Shaping a minibinder against a DUF4911 domain

A tyrosine that offers its backbone to a partner strand is the landmark of this site, with a helical surface and several arginines nearby. The target is a DUF4911 domain-containing protein from Thermodesulfobacteriota, and the binder has 71 residues. All structures and binding effects here come from computation, not measurement.

Target sequence: MTNLPSDQNRCCRALYLRIAPARIGLLKFLLEGYDNLAVLSTDEARSGCVRLLVPRSRYQELMRFLTAIAGKLHA

Starting binder: DRPVIALIVGKGKPEESKKAVLEAVEKEEESIDVVVIIDPSLSEEEKRRKLAAFRELAKENPGRIRVIPVN

Folding the sequences together gives this model.
Amino acid sequence: MTNLPSDQNRCCRALYLRIAPARIGLLKFLLEGYDNLAVLSTDEARSGCVRLLVPRSRYQELMRFLTAIAGKLHA
Amino acid sequence: DRPVIALIVGKGKPEESKKAVLEAVEKEEESIDVVVIIDPSLSEEEKRRKLAAFRELAKENPGRIRVIPVN
Repeated sequence: MTNLPSDQNRCCRALYLRIAPARIGLLKFLLEGYDNLAVLSTDEARSGCVRLLVPRSRYQELMRFLTAIAGKLHA
Repeated sequence: DRPVIALIVGKGKPEESKKAVLEAVEKEEESIDVVVIIDPSLSEEEKRRKLAAFRELAKENPGRIRVIPVN
């Protein structure tokens, strides 16, 4: 029968992040190197809006990660 | 789940980030969470000033914005 996790919304959280558009590729690269901590998709590439989908159990880890690299993400 | 907008805040003026928050407030019928991620290279005084600017914005939009600082 249907098994958990069966619904991304139950176990994951979406975060809409605004960064410099030139830094989107860097963020994607860094996330991939960090055990794919969050799945990045572009929401509005021209404005630098990206969507990060992260497991709820790793949300705080994502916050620490983004804080650690914040200086690399702003223009 | 409430809409969550995250902002990377550095030394620059906060006008672009404030605009992004206000656009989100206009689009959402419910309140939004604004997560403020401040460049750790900023001094503690600069971090307080940046955070205070977003808290003032929340006061100007009562019931619409919850500011969540990242430690």

At the start, binder V4 and A6 form backbone hydrogen bonds with that tyrosine, Y16, and A6 also bonds to target R18. Binder I8 rests against target L17, A70, L73 and H74, while binder I37, P40 and V70 lie along the target helix. Each step mutates the baseline, meaning the best design so far.

1. Carrying L7->I and E23->Y, the binder is predicted to bind worse than the baseline. Position 7, in the first strand, only grazes target L17 and R18 with either side chain. E23, in the first helix, has a salt bridge to target R18, whereas tyrosine finds no lasting contact. Losing that charge pair is a plausible cause, though the mutations are not tested separately.

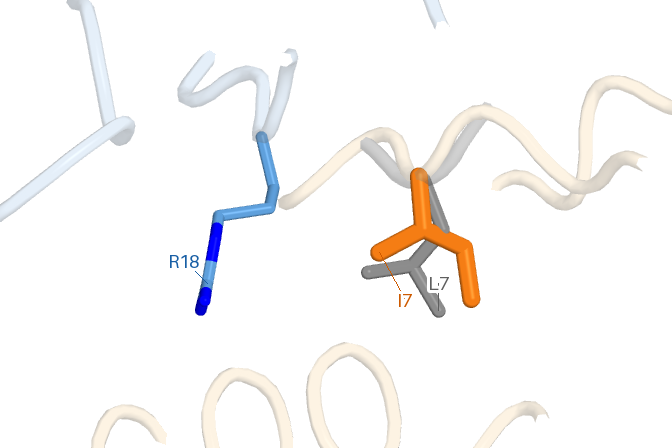
Binder L7->I near target R18, with the old side chain gray, the new one orange and the target's residues blue. Only one of the repeated predictions is pictured each time, with dashes for its possible hydrogen bonds; the text follows the consensus of the predictions, so the two can differ.

2. V4->A is a predicted gain for binding, and it enters the baseline. Valine in this binder loop leans on target L15 and bonds to the Y16 backbone, while alanine only brushes R13, L15 and Y16. These thinner contacts do not explain the gain.

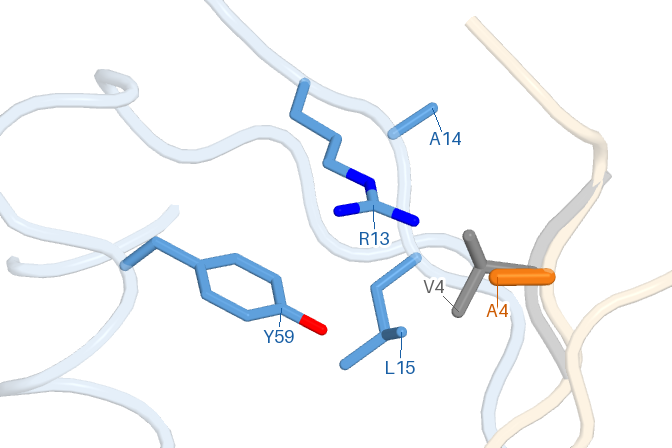
Binder V4->A beside target R13, A14, L15 and Y59.

3. For P3->V with K11->P, the computed call is favorable, and both loop mutations are kept. P3 has no steady partner, but valine reaches target Y16, and binder V35 gains contact with target L15. Position 11 makes no steady contact before or after. The new packing may help, as may a loop stiffened by proline.

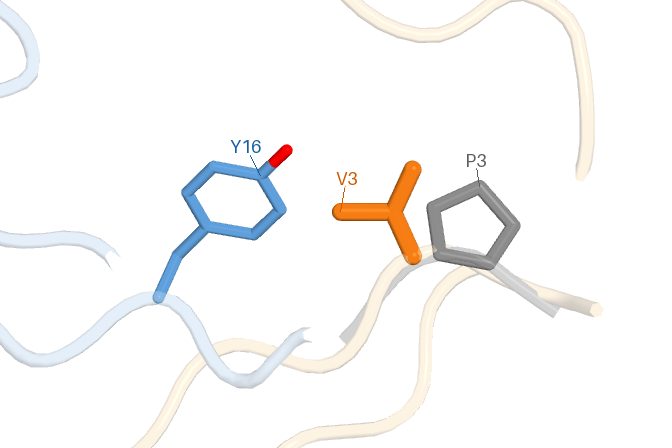
Binder P3->V next to target Y16.

4. A4->D with V70->A seems to diminish modelled affinity sharply. In this baseline A4 bonds to the backbone of target Y16. Aspartate keeps that bond and adds a salt bridge to target R13, but binder D33 loses its own bridge to R13, so one charge pair may simply replace another. In the terminal loop, alanine 70 still meets target M63, with less nonpolar surface to offer.

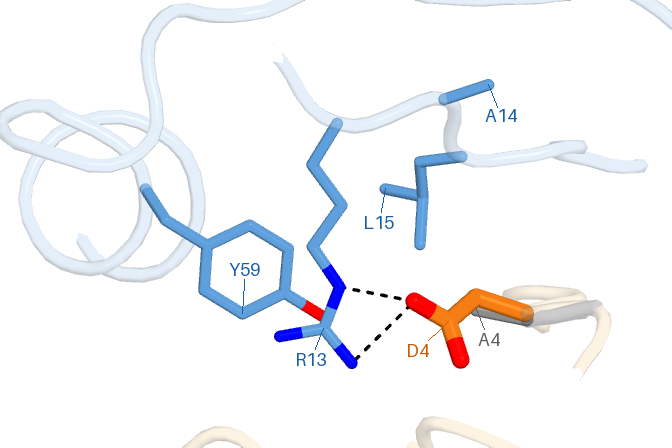
Binder A4->D with target R13, A14, L15 and Y59.

5. So here's the deal with the V70->L variant: it is expected to bind the target worse. Leucine lies against target M63 just as valine does, but binder V35 loses contact with target L15. The longer side chain perhaps disturbs the neighboring packing.

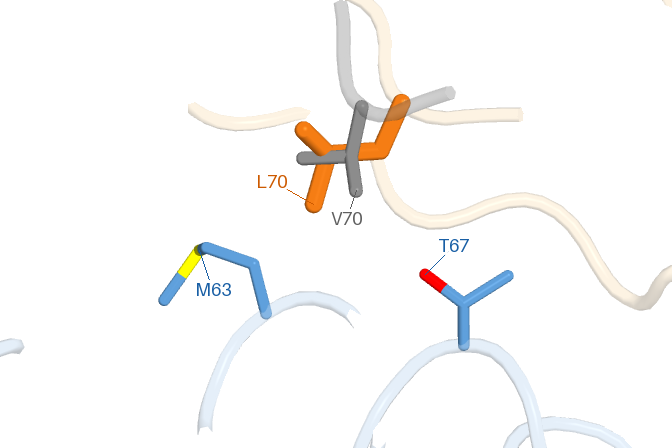
Binder V70->L near target M63 and T67.

6. When introduced together, A6->W and A20->E severely impair predicted binding. A6 sits in the pairing strand against target L15, and A20, in the first helix, touches target R18. The variant has no reliable bound arrangement, so its contacts cannot be read. Tryptophan may be too bulky to let the strands pair, but glutamate could share the blame.

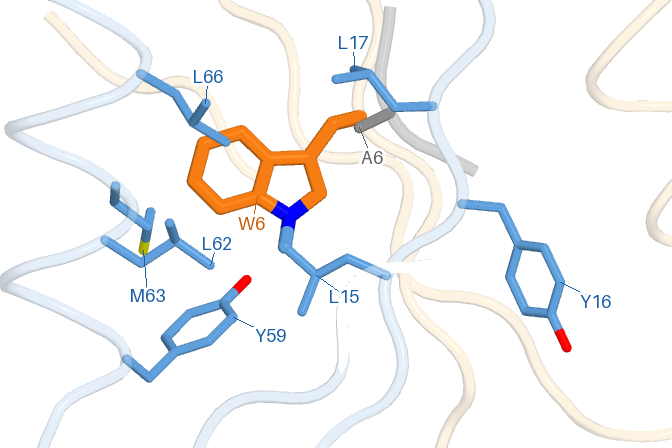
Binder A6->W among target L15, Y16, L17, M63 and L66.

7. Carrying A4->F and I38->L, the binder is predicted to bind far worse than the baseline. Phenylalanine keeps the backbone bond to target Y16 and spreads over R13 and L15, which lose their contacts with binder D33 and V35. Position 38, in the second strand, only skims target T67 either way. The ring may therefore be displacing useful neighbors, although its effect is not isolated.

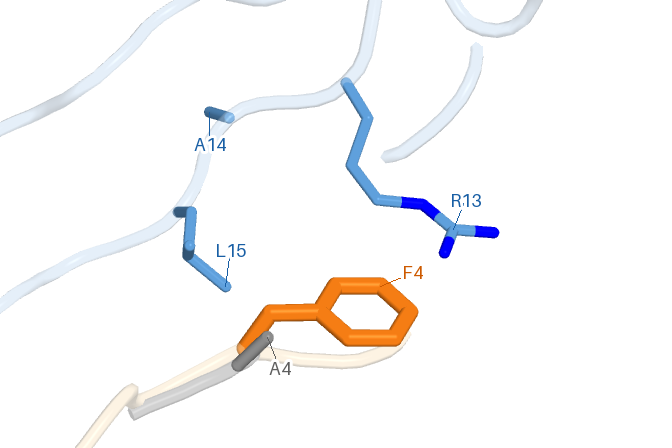
Binder A4->F beside target R13, A14 and L15.

8. A4->I with I8->L is a large loss for computed binding. Isoleucine 4 touches target L15, and again the contacts of binder D33 and V35 disappear. In the first strand, leucine 8 retains target L17 and L73 but gives up A70 and H74, and binder A6 loses its backbone bond to target R18. Both mutations could contribute.

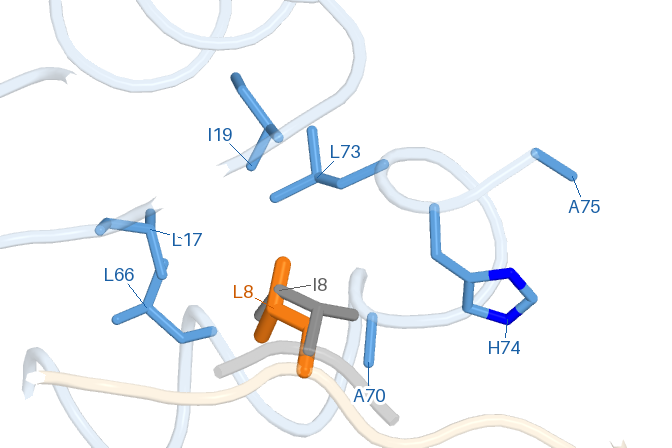
Binder I8->L among target L17, A70, L73 and H74.

9. For A20->P, the computed call is unfavorable. Both residues rest on target R18, so the contacts offer no explanation. Proline lacks the backbone NH used in helical hydrogen bonds and may strain the binder's first helix.

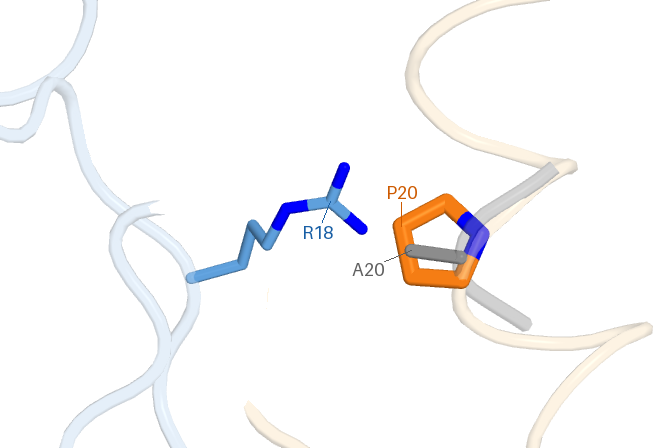
Binder A20->P next to target R18.

10. V35->P seems to enhance modelled affinity, and it joins the baseline. This second-strand position trades target L15 for M63, while binder D33 loses its salt bridge to target R13. The compact ring may fit against the flexible methionine well enough to outweigh that loss.

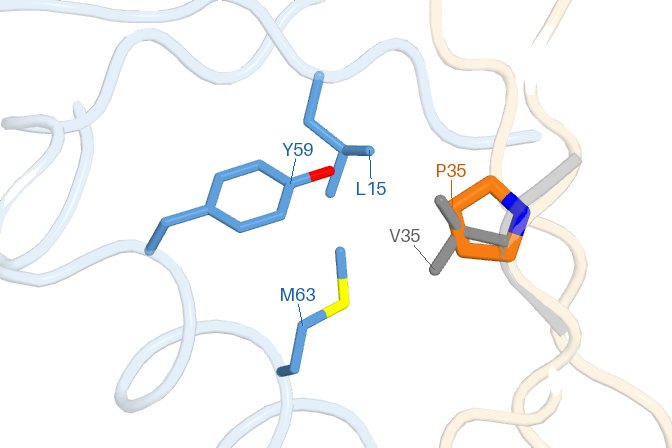
Binder V35->P with target L15, Y59 and M63.

11. Here's the deal with the R2->D variant: it is expected to bind far worse. R2, in the opening loop, has a backbone hydrogen bond with target R13. Aspartate forms salt bridges to target R13 and R56, and binder D33 regains its bridge. However, binder D1 stops packing against R13, binder A6 loses its bond to target R18, and binder E28 loses its bridge to target R46. Locally attractive charges may be pulling the binder out of position.

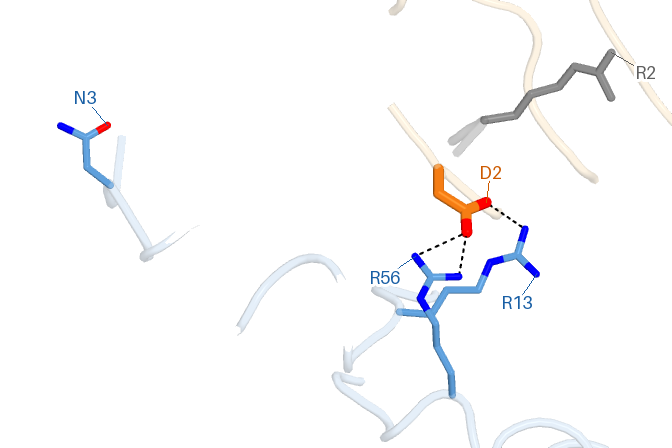
Binder R2->D near target N3, R13 and R56.

12. When introduced into this binder, V3->N and I8->W greatly impair predicted binding. In the baseline, binder V3 now lies against target N3 and R46, and I8 fills the pocket between the target's strand and helix. The variant cannot be placed on the target with confidence. Tryptophan may overfill the pocket, and polar asparagine may be a poor substitute for valine.

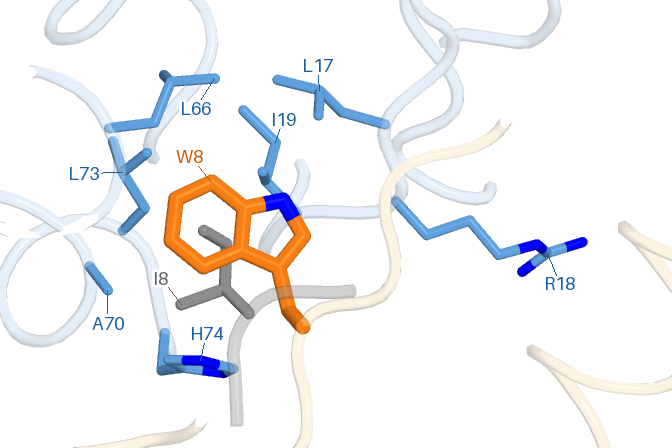
Binder I8->W among target L17, L66, A70, L73 and H74.

13. Carrying I8->L alone, the binder is predicted to bind worse than the baseline. As in step 8, position 8 loses target A70 and H74, and binder A6 loses its bond to target R18. Binder A20 and E28 also lose contacts, though D33 regains one. Leucine and isoleucine are the same size, so the branching pattern probably matters. The steeper fall in step 8 hints that A4->I adds its own cost, but the baselines differ.

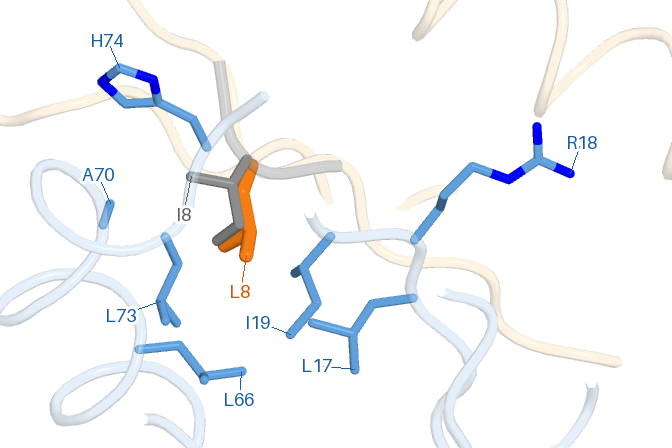
Binder I8->L with target L17, R18, A70, L73 and H74.

14. A6->K is a large loss for computed binding. Alanine tucks its methyl group against target L15 while its backbone pairs with Y16 and R18. With lysine, no dependable complex emerges. A long, charged side chain probably cannot be buried in this tight, nonpolar spot, which agrees with the crowding suspected in step 6.

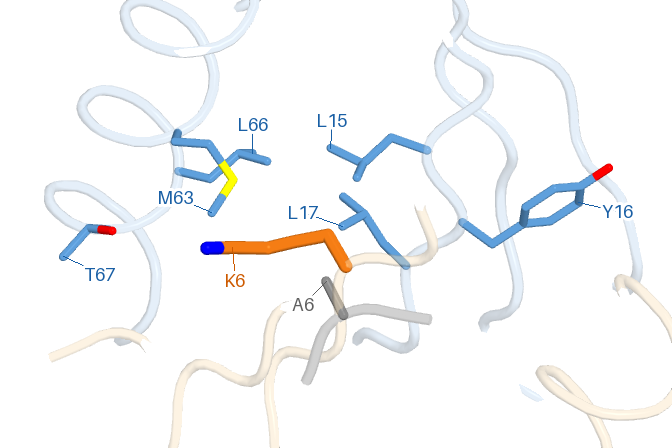
Binder A6->K among target L15, Y16, L17, M63 and L66.

15. For I8->Y with V70->M, the computed call is strongly unfavorable. Tyrosine loses target H74 but reaches I19 and L66, and gains hydrogen bonds to the R18 and L66 backbones. Methionine stays on target M63. Elsewhere, binder D1, E28 and P40 lose contacts with target R13, R46 and T67, respectively. A richer local fit may come at the expense of the wider interface, though neither mutation is isolated.

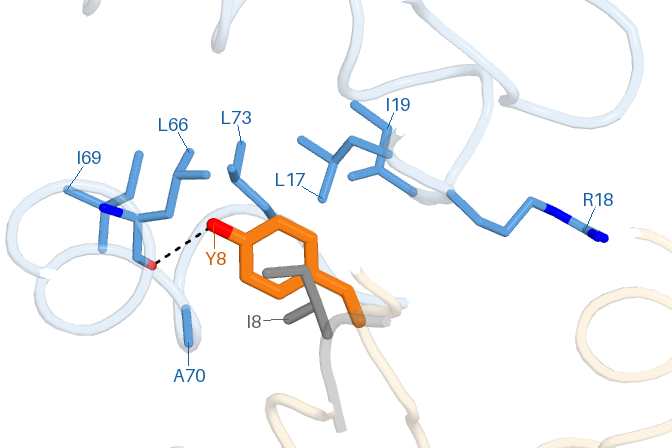
Binder I8->Y with target L17, R18, I19, L66, A70 and L73.

16. D1->E with I8->T seems to diminish modelled affinity greatly. At the binder's N terminus, glutamate keeps the salt bridge to target R56 and adds one to R13. Threonine retains only target L73 of the pocket, and binder R2, E28 and D39 each lose an interaction. A small, polar side chain underfilling the pocket is the likelier cause, but D1->E may contribute.

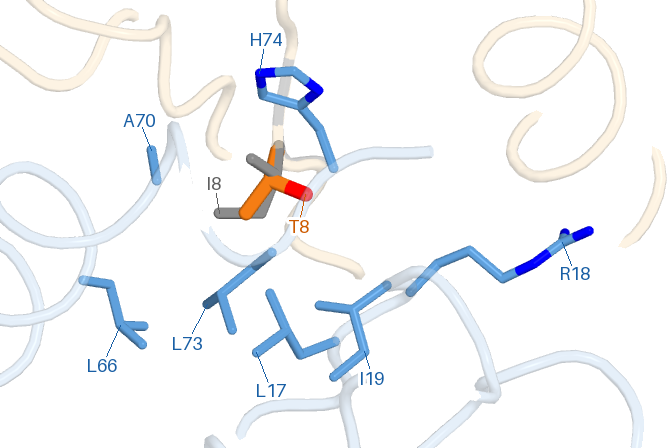
Binder I8->T among target L17, A70, L73 and H74.

The best design is the one from step 10. It carries P3->V, V4->A, K11->P and V35->P, has a confidently modelled interface, and is predicted to bind far better than the start.

Final binder: DRVAIALIVGPGKPEESKKAVLEAVEKEEESIDVPVIIDPSLSEEEKRRKLAAFRELAKENPGRIRVIPVN

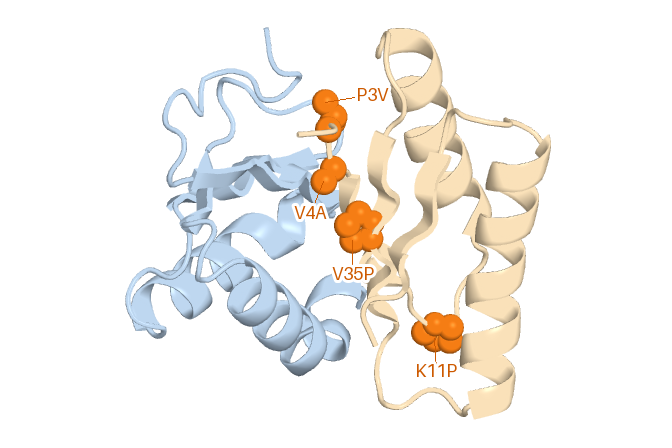
The final complex, with the target pale blue, the binder pale orange and the side chains that differ from the start as orange spheres.

The predictions favor a binder that pairs its backbone with target Y16 and R18, using small side chains at binder positions 4 and 6. Alanine does best among the residues tried at both. At binder position 8 they favor isoleucine, which spans target L17, A70, L73 and H74. Along the target helix, the preferred design places compact nonpolar residues: P35 and V70 on target M63, I37 on L66 and T67, P40 on T67, and P11 on H74. Around the rim, binder V3 supplies packing, and the acidic D1, E28 and D39 meet target R56, R46 and H74.

The predictions argue against bulk or charge at binder positions 4 and 6, replacing I8 even with leucine, leucine at 70, proline at 20 and aspartate at 2, though some of this evidence comes from paired mutations. They favor preserving the strand pairing and the packing around it over adding a salt bridge or a larger side chain.